Nanobody mutations at the interface with CutA

The target is the divalent-cation tolerance protein CutA from Campylobacterota: MKVSDYCTITTTTDNQENVELITQTLLQKELAACVQTSSIESSYRWRGKIITSKEIRLDIKTKVSLFDEVKEAIEALHTYDVPEILMIKIDAASHNYLHWIDDETVKPHYTETVTDALLQKL

The starting nanobody, numbered sequentially along its chain: EVQLVESGGGLVQAGGSLRLSCAASGSITDILAQRWYRQAPGKQRELVASIVINGNIKYVDSVKGRFTISRDNAENTLYLQMNSLKPEDTAVYYCWDAIWNDGITKYWGQGTQVTVSS

Modelled complex:
Amino acid sequence: MKVSDYCTITTTTDNQENVELITQTLLQKELAACVQTSSIESSYRWRGKIITSKEIRLDIKTKVSLFDEVKEAIEALHTYDVPEILMIKIDAASHNYLHWIDDETVKPHYTETVTDALLQKL
Amino acid sequence: EVQLVESGGGLVQAGGSLRLSCAASGSITDILAQRWYRQAPGKQRELVASIVINGNIKYVDSVKGRFTISRDNAENTLYLQMNSLKPEDTAVYYCWDAIWNDGITKYWGQGTQVTVSS
Repeated sequence: MKVSDYCTITTTTDNQENVELITQTLLQKELAACVQTSSIESSYRWRGKIITSKEIRLDIKTKVSLFDEVKEAIEALHTYDVPEILMIKIDAASHNYLHWIDDETVKPHYTETVTDALLQKL
Repeated sequence: EVQLVESGGGLVQAGGSLRLSCAASGSITDILAQRWYRQAPGKQRELVASIVINGNIKYVDSVKGRFTISRDNAENTLYLQMNSLKPEDTAVYYCWDAIWNDGITKYWGQGTQVTVSS
């Protein structure tokens, strides 16, 4: 196992129902091992003014190989038109924690058949 | 393709009860979440109640203790039992499903009218 195969994915929402929907979808479909939430305040420029709003940050512990599936699920379920979806690869972590992420998430469909078929054309 | 059809709306006096149904038809692998929304004339559509795939249920404060959301997974039917109805509950009620097939798609029903008279 390589530590760089694991990541945290972040998204934010102002809607508790959306937090629950995203969280339960990712866990039930084994696209994430854990979803952690925190209450945050976001400050940003909007129509020429700086505003502050309350949001909930989701920190999603998973594998890099699942980023596209997690991203697509968040996009389909999110209430924002352009939600935050950022991946941060892990530089260092305890071995047992990474092993647990593997145990709690779906394996990618690695088959030699698709790759071998493409290589056979070469 | 999935279709949602609501039924059970109508006219009822204050203090009365109605039970709304939302039948889902078509090929369904998993239902990720189901919700009831309502929209009164001139107002924004608002969430009333939700069930998420793990069974967790939430209600808007104004209906807690009066409304009950439930589902029949064998029949792919969502229910809203509405008791102690008030004139403020008058609205078009919509069901909403987030469905996992090959990808995630959100579906809306066409709505059913609920009218609560004084």

All structures and effects here are computed, not measured, and each outcome comes from comparing predicted interfaces.

1. What does A to Y at position 98 do? This small residue in the binder's CDR3 only grazes the target's L77. The predicted effect is negative, and the starting design remains the parent sequence. The model finds no reliable placement for the variant, possibly because a tyrosine ring needs more room than this spot offers.

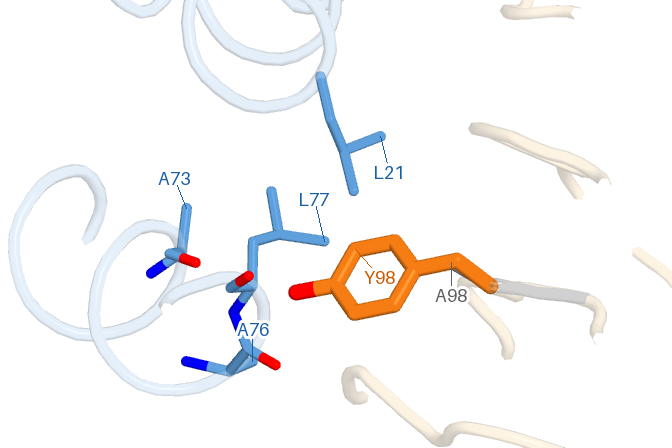
A to Y at position 98, overlaid on the parent's pose near target L21, A73, A76 and L77, with the old side chain gray, the new one orange and target residues blue. Dashes in these pictures mark polar contacts in a single prediction; some don't hold up in repeat predictions, and the text doesn't count them.

2. How does N to M at position 56 fare? In CDR2, N56 lies against the target's E20 and hydrogen-bonds to it. Predicted binding is improved, and the variant becomes the parent sequence. M56 stretches along the target's helical Q16, E17 and E20. Elsewhere, the binder's R35 gains a salt bridge to target E17, and its N54 switches hydrogen bonds from target Q24 to E20. The benefit may come as much from this resettling as from methionine itself.

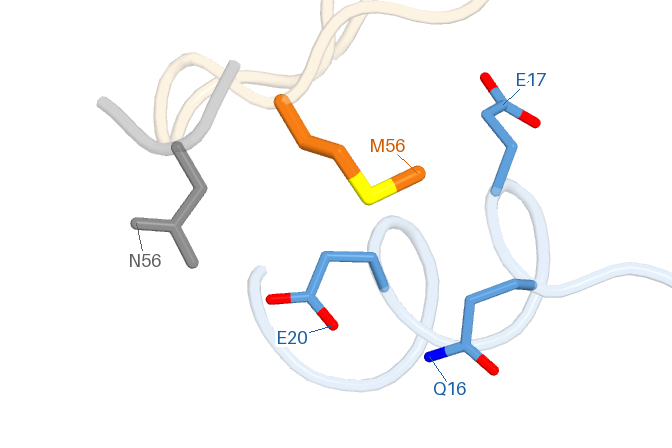
N to M at position 56, with target Q16, E17 and E20.

3. What happens with L to A at position 32 and I to T at position 104? L32 in CDR1 rests on the target's T25, while I104 in CDR3 covers the target's A73, A76 and L77. The pair is predicted to be very damaging and is dropped. No dependable complex emerges. Both mutations remove hydrophobic surface, a plausible cause, but their effects cannot be separated.

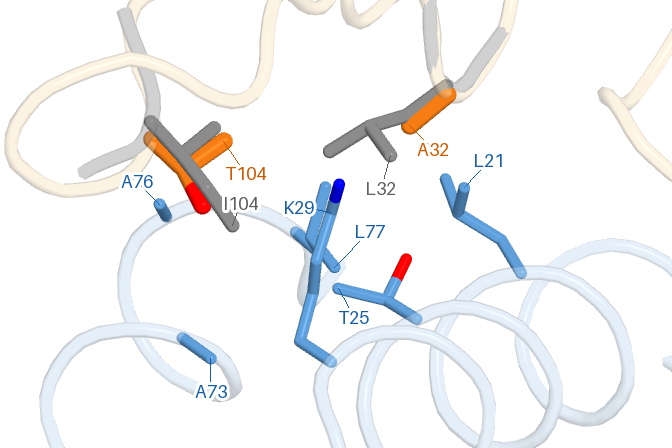
L to A at position 32 and I to T at position 104, overlaid on the parent's pose with target L21, T25, K29, A73, A76 and L77.

4. What about I to T at position 53 with I to F at position 104? The binder's I53 touches target Q28, and I104 sits on target A73, A76 and L77. This variant is a poorer predicted binder, so the parent sequence stays. The nanobody docks differently, with T53 just brushing target L21 and F104 against target E72 and A73. The ring may fit isoleucine's site badly, though either mutation could be responsible.

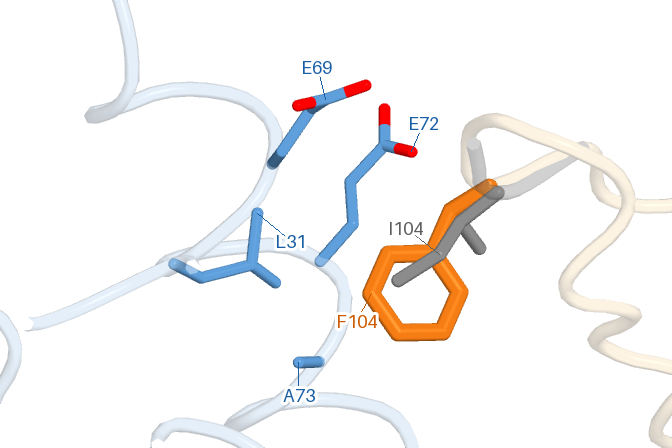
I to F at position 104 near target L31, E69, E72 and A73, with the parent overlaid on the variant's pose.

5. How do L to Q at position 32 and W to E at position 100 work together? The binder's L32 contacts target T25, and W100 in CDR3 leans on target K29. Predicted binding is sharply reduced, and neither mutation is kept. The model cannot place this nanobody with confidence. Glutamate could in principle pair with the lysine, but trading two hydrophobic side chains for polar ones may cost too much.

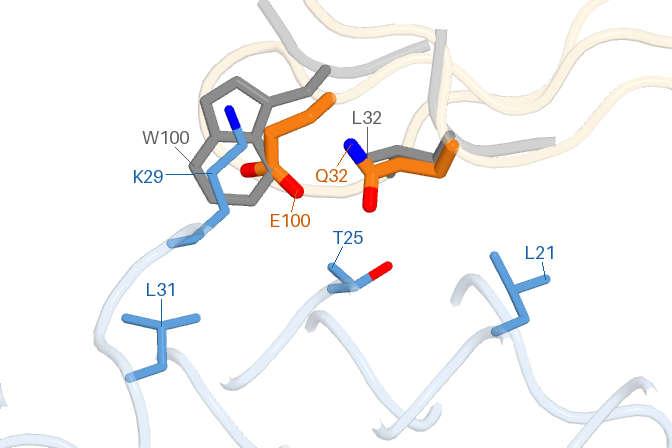
L to Q at position 32 and W to E at position 100, overlaid on the parent's pose with target L21, T25, K29 and L31.

6. What follows from D to Y at position 30? D30 in CDR1 lies against the target's K29 and forms a salt bridge with it. The predicted effect is strongly negative, and aspartate stays. The variant has no trustworthy docking position. Tyrosine is bulky and uncharged, so losing the charge pair is a likely contributor.

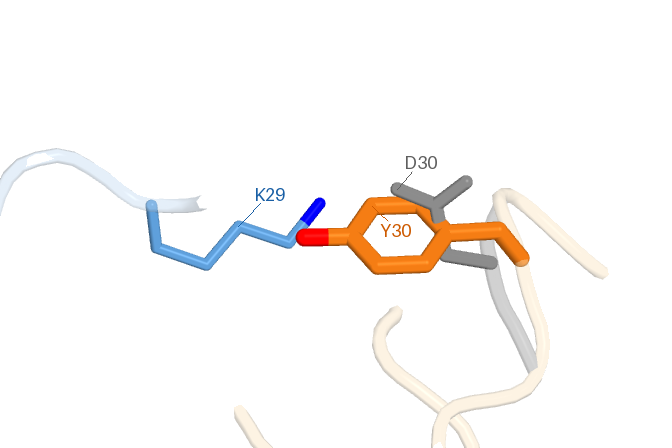
D to Y at position 30, overlaid on the parent's pose beside target K29.

7. Does I to L at position 104 make a difference? The binder's isoleucine covers the helical patch of target A73, A76 and L77. The variant is expected to be a weaker binder and is set aside. As in round 4, the pose changes and residue 104 ends up against target E72 and A73. Leucine and isoleucine are the same size but branch at different carbons, suggesting that shape matters here as well as hydrophobicity.

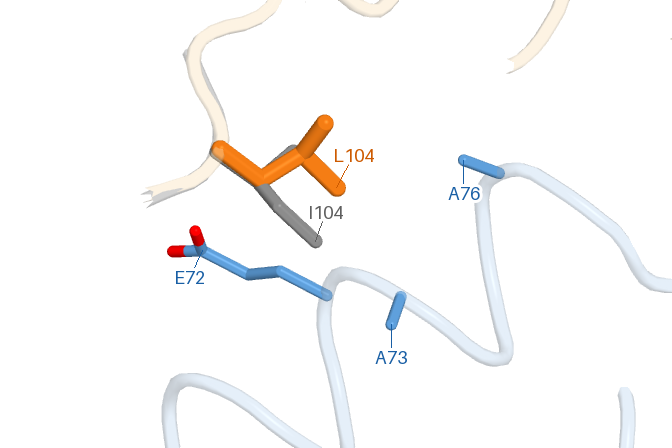
I to L at position 104 near target E72, A73 and A76, with the parent overlaid on the variant's pose.

8. What comes of V to S at position 52 and K to H at position 58? In the parent's CDR2, V52 touches target E17, E20 and L21, while K58 only skims target N15 and E17. The pair is predicted to be advantageous, and both mutations enter the parent sequence. S52 stays against target E17 and hydrogen-bonds to E20, and H58 settles onto target N15 and E17. The binder's R35 trades its salt bridge for a hydrogen bond to the backbone of target L77, while binder L32 and L47 meet target L77 and T79, respectively. A small hydroxyl group plausibly suits this acidic surface, but this round cannot divide the credit.

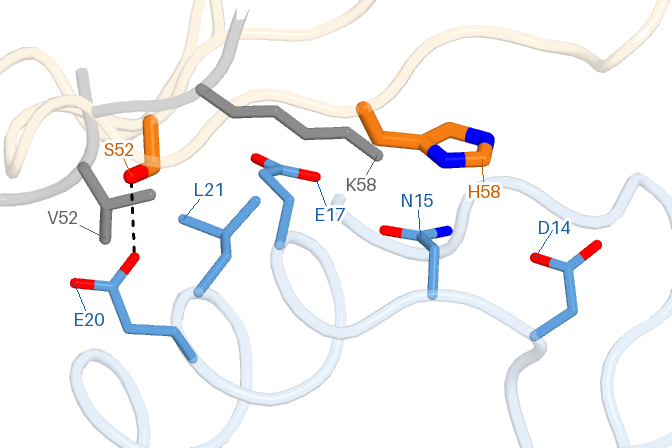
V to S at position 52 and K to H at position 58, with target D14, N15, E17, E20 and L21.

9. What is the effect of M to G at position 56? The binder's methionine runs along target Q16, E17 and E20. Predicted binding is essentially unchanged, and the parent sequence keeps M56. Glycine retains only a faint contact with target E17. Since a whole side chain can go at so little cost, methionine's contacts appear dispensable in this parent.

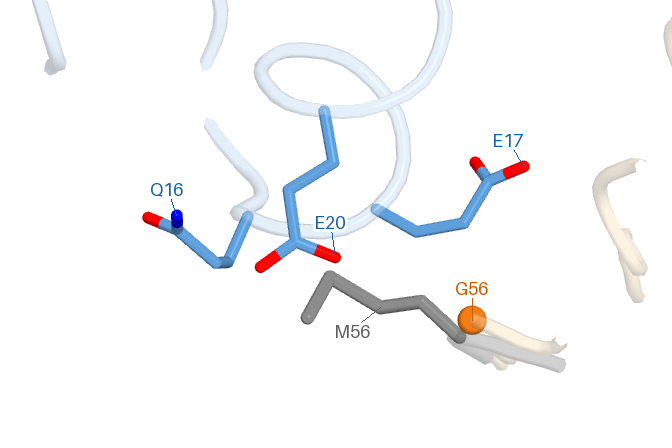
M to G at position 56, with target Q16, E17 and E20.

10. And M to K at position 56? Again, the residue being replaced lies along target Q16, E17 and E20. This is a much poorer predicted binder, and lysine is not adopted. No convincing complex is found, although a positive charge beside two glutamates looks attractive. With methionine and glycine both accepted, the charge itself may be the problem, but there are no dependable contacts to show why.

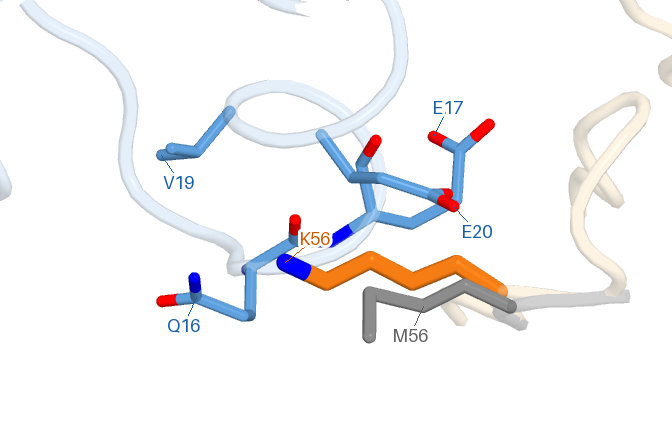
M to K at position 56, overlaid on the parent's pose with target Q16, E17, V19 and E20.

11. What does I to L at position 51 change? This CDR2 residue makes only glancing contact with the target's E17. The variant is expected to be a stronger binder and takes over as the parent sequence. L51 is no more involved with the target than isoleucine, but its neighbor S52 gains a hydrogen bond to target E17. The effect is probably indirect, through a small adjustment in how CDR2 presents that serine.

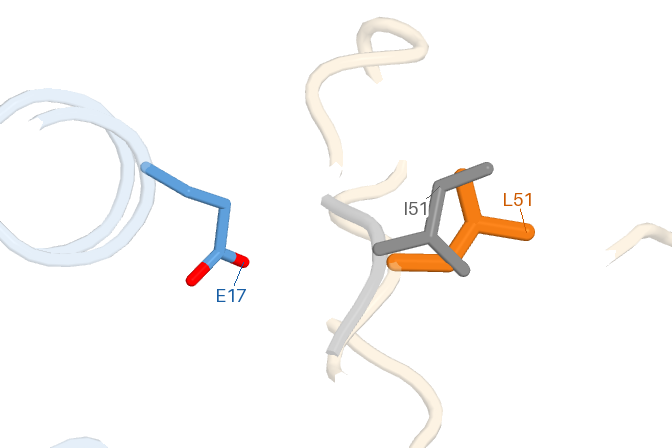
I to L at position 51, with target E17.

12. How does M to G at position 56 behave with L51 in place? The binder's M56 still spans target Q16, E17 and E20. The mutation is predicted to be tolerated, with no clear gain, so methionine remains. G56 hardly reaches target E17, while the binder's S52 picks up a contact with target L21. A second parent thus suggests that position 56 contributes less than its contacts imply.

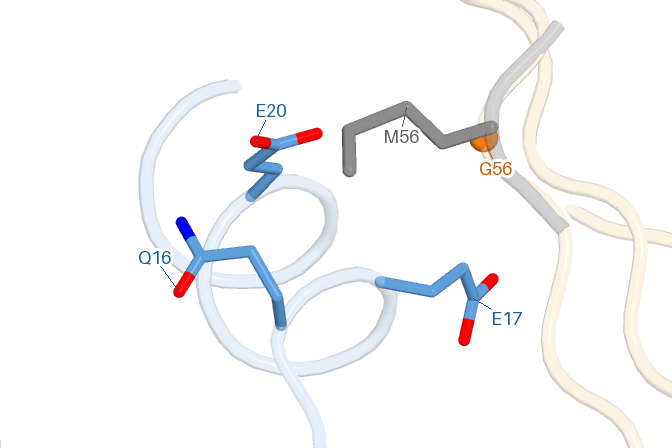
M to G at position 56 in the L51 parent, with target Q16, E17 and E20.

13. What happens with D to W at position 30? The binder's aspartate holds a salt bridge with target K29. Predicted binding is reduced, and the mutation is discarded. W30 makes only marginal contact with that lysine. Together with the tyrosine in round 6, this suggests that an aromatic ring here cannot make up for the lost charge pair.

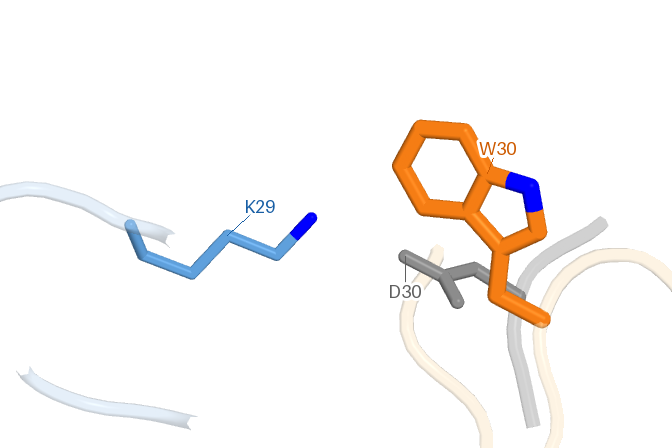
D to W at position 30, with target K29.

14. What does H to K at position 58, a return to the starting residue, do? The binder's H58 rests against target N15 and E17. The reversal is predicted to be highly damaging, so histidine stays. The pose shifts, and K58 lies against target T79 and hydrogen-bonds to its backbone. Binder L32 loses target L77, binder A33 loses target L21, and binder R35 moves to the backbone of target E75 and A76. Histidine therefore matters in this parent, perhaps because its compact ring helps keep the nanobody aligned.

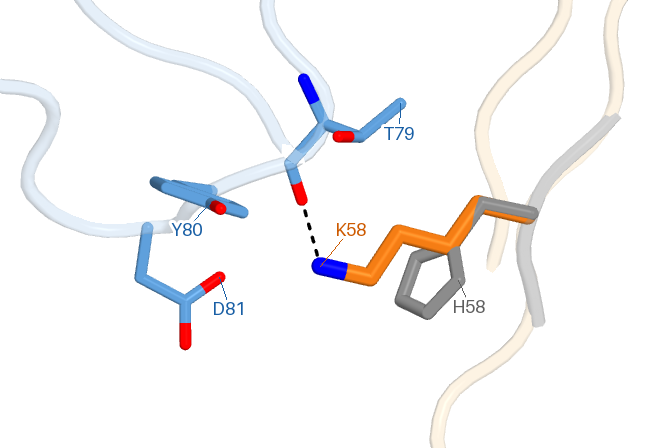
H to K at position 58 near target T79, Y80 and D81, with the parent overlaid on the variant's pose.

15. How does W to E at position 100 fare alone? The binder's tryptophan lies against target K29. The predicted effect is about neutral, and the parent sequence retains W100. E100 forms a salt bridge with that lysine while the binder's D30 loses its own, so one charge pair seems simply to replace another. This points to glutamine at position 32 as the likelier problem in round 5, although the parent differs.

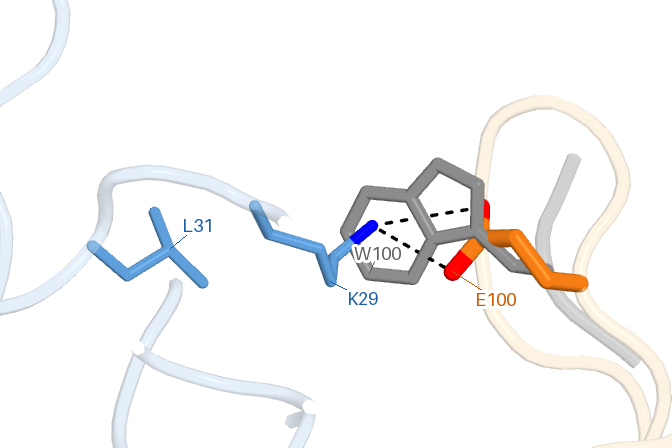
W to E at position 100, with target K29 and L31.

16. What about S to N at position 50? S50 in CDR2 hydrogen-bonds to the target's E17. The variant is expected to be a far weaker binder and is not carried forward. The nanobody slides, leaving N50 in slight contact with target A76. Binder L32 and R35 both lose target L77, and binder A33 loses target L21. Asparagine can also donate hydrogen bonds, but it is probably too large to do so from serine's place.

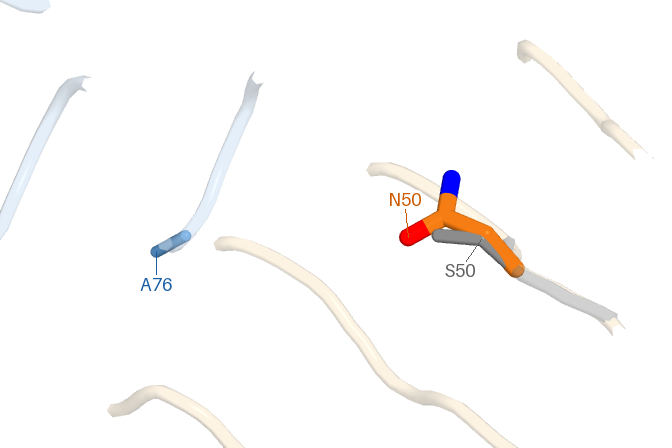
S to N at position 50 near target A76, with the parent overlaid on the variant's pose.

17. What results from L to F at position 32 and R to K at position 35? In CDR1, L32 touches target L77, and R35 hydrogen-bonds to the backbone of target L77 and H78. Predicted binding is greatly reduced, and the parent sequence stands. In a shifted pose, F32 spreads over target T25, A73, A76 and L77, and K35 bonds to the backbone of target E75 and A76. The binder's S50 and S52 lose their hydrogen bonds to target E17. The new contacts seem to come at the expense of CDR2's hold, though neither mutation can be singled out.

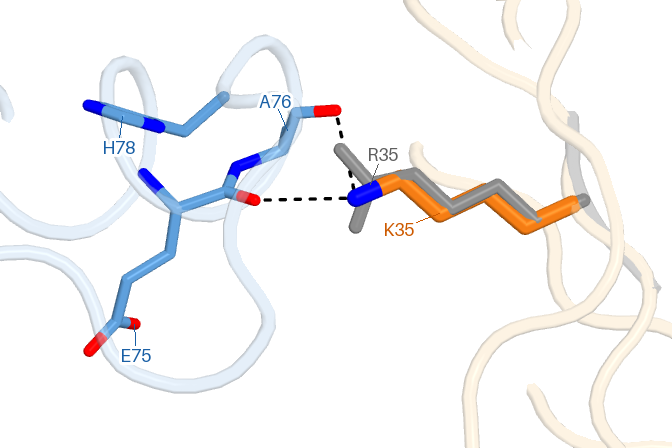
R to K at position 35 near target E75, A76 and H78, with the parent overlaid on the variant's pose.

The best design overall comes from round 11 and is a far better predicted binder than the start, with a confidently modelled interface. It carries I to L at position 51, V to S at position 52, N to M at position 56 and K to H at position 58, all in CDR2.

Its sequence is: EVQLVESGGGLVQAGGSLRLSCAASGSITDILAQRWYRQAPGKQRELVASLSINGMIHYVDSVKGRFTISRDNAENTLYLQMNSLKPEDTAVYYCWDAIWNDGITKYWGQGTQVTVSS

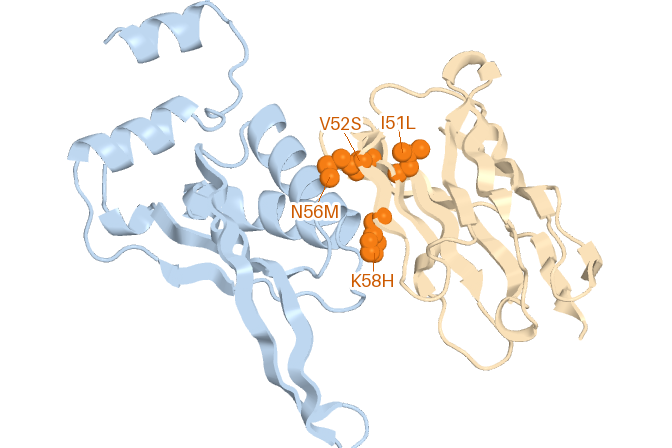
The whole final complex, with the target pale blue, the binder pale orange and side chains that differ from the start as orange spheres.

So what does CutA want from a binder? Around the target's E17, the predictions favor small hydrogen-bond donors, with serines at binder positions 50 and 52, supported by leucine at 51 and histidine at 58. Binder position 56 accepts methionine or glycine. Despite the nearby acidic residues, lysine at 56 or 58 is disfavored, as is asparagine at 50.

On the target's hydrophobic surface, the predictions favor keeping binder I104 over A73, A76 and L77, binder L32 against L77 and binder A33 against L21. The binder's R35 adds hydrogen bonds to the backbone of target L77 and H78, though positions 32 and 35 are only ever changed alongside another mutation. The target's K29 appears to want an acidic partner, supplied by binder D30 or alternatively E100. Aromatic rings at binder positions 30 and 98 and leucine at 104 are best avoided, as are changes that slide the nanobody away from its contacts with target E17, L21 and L77.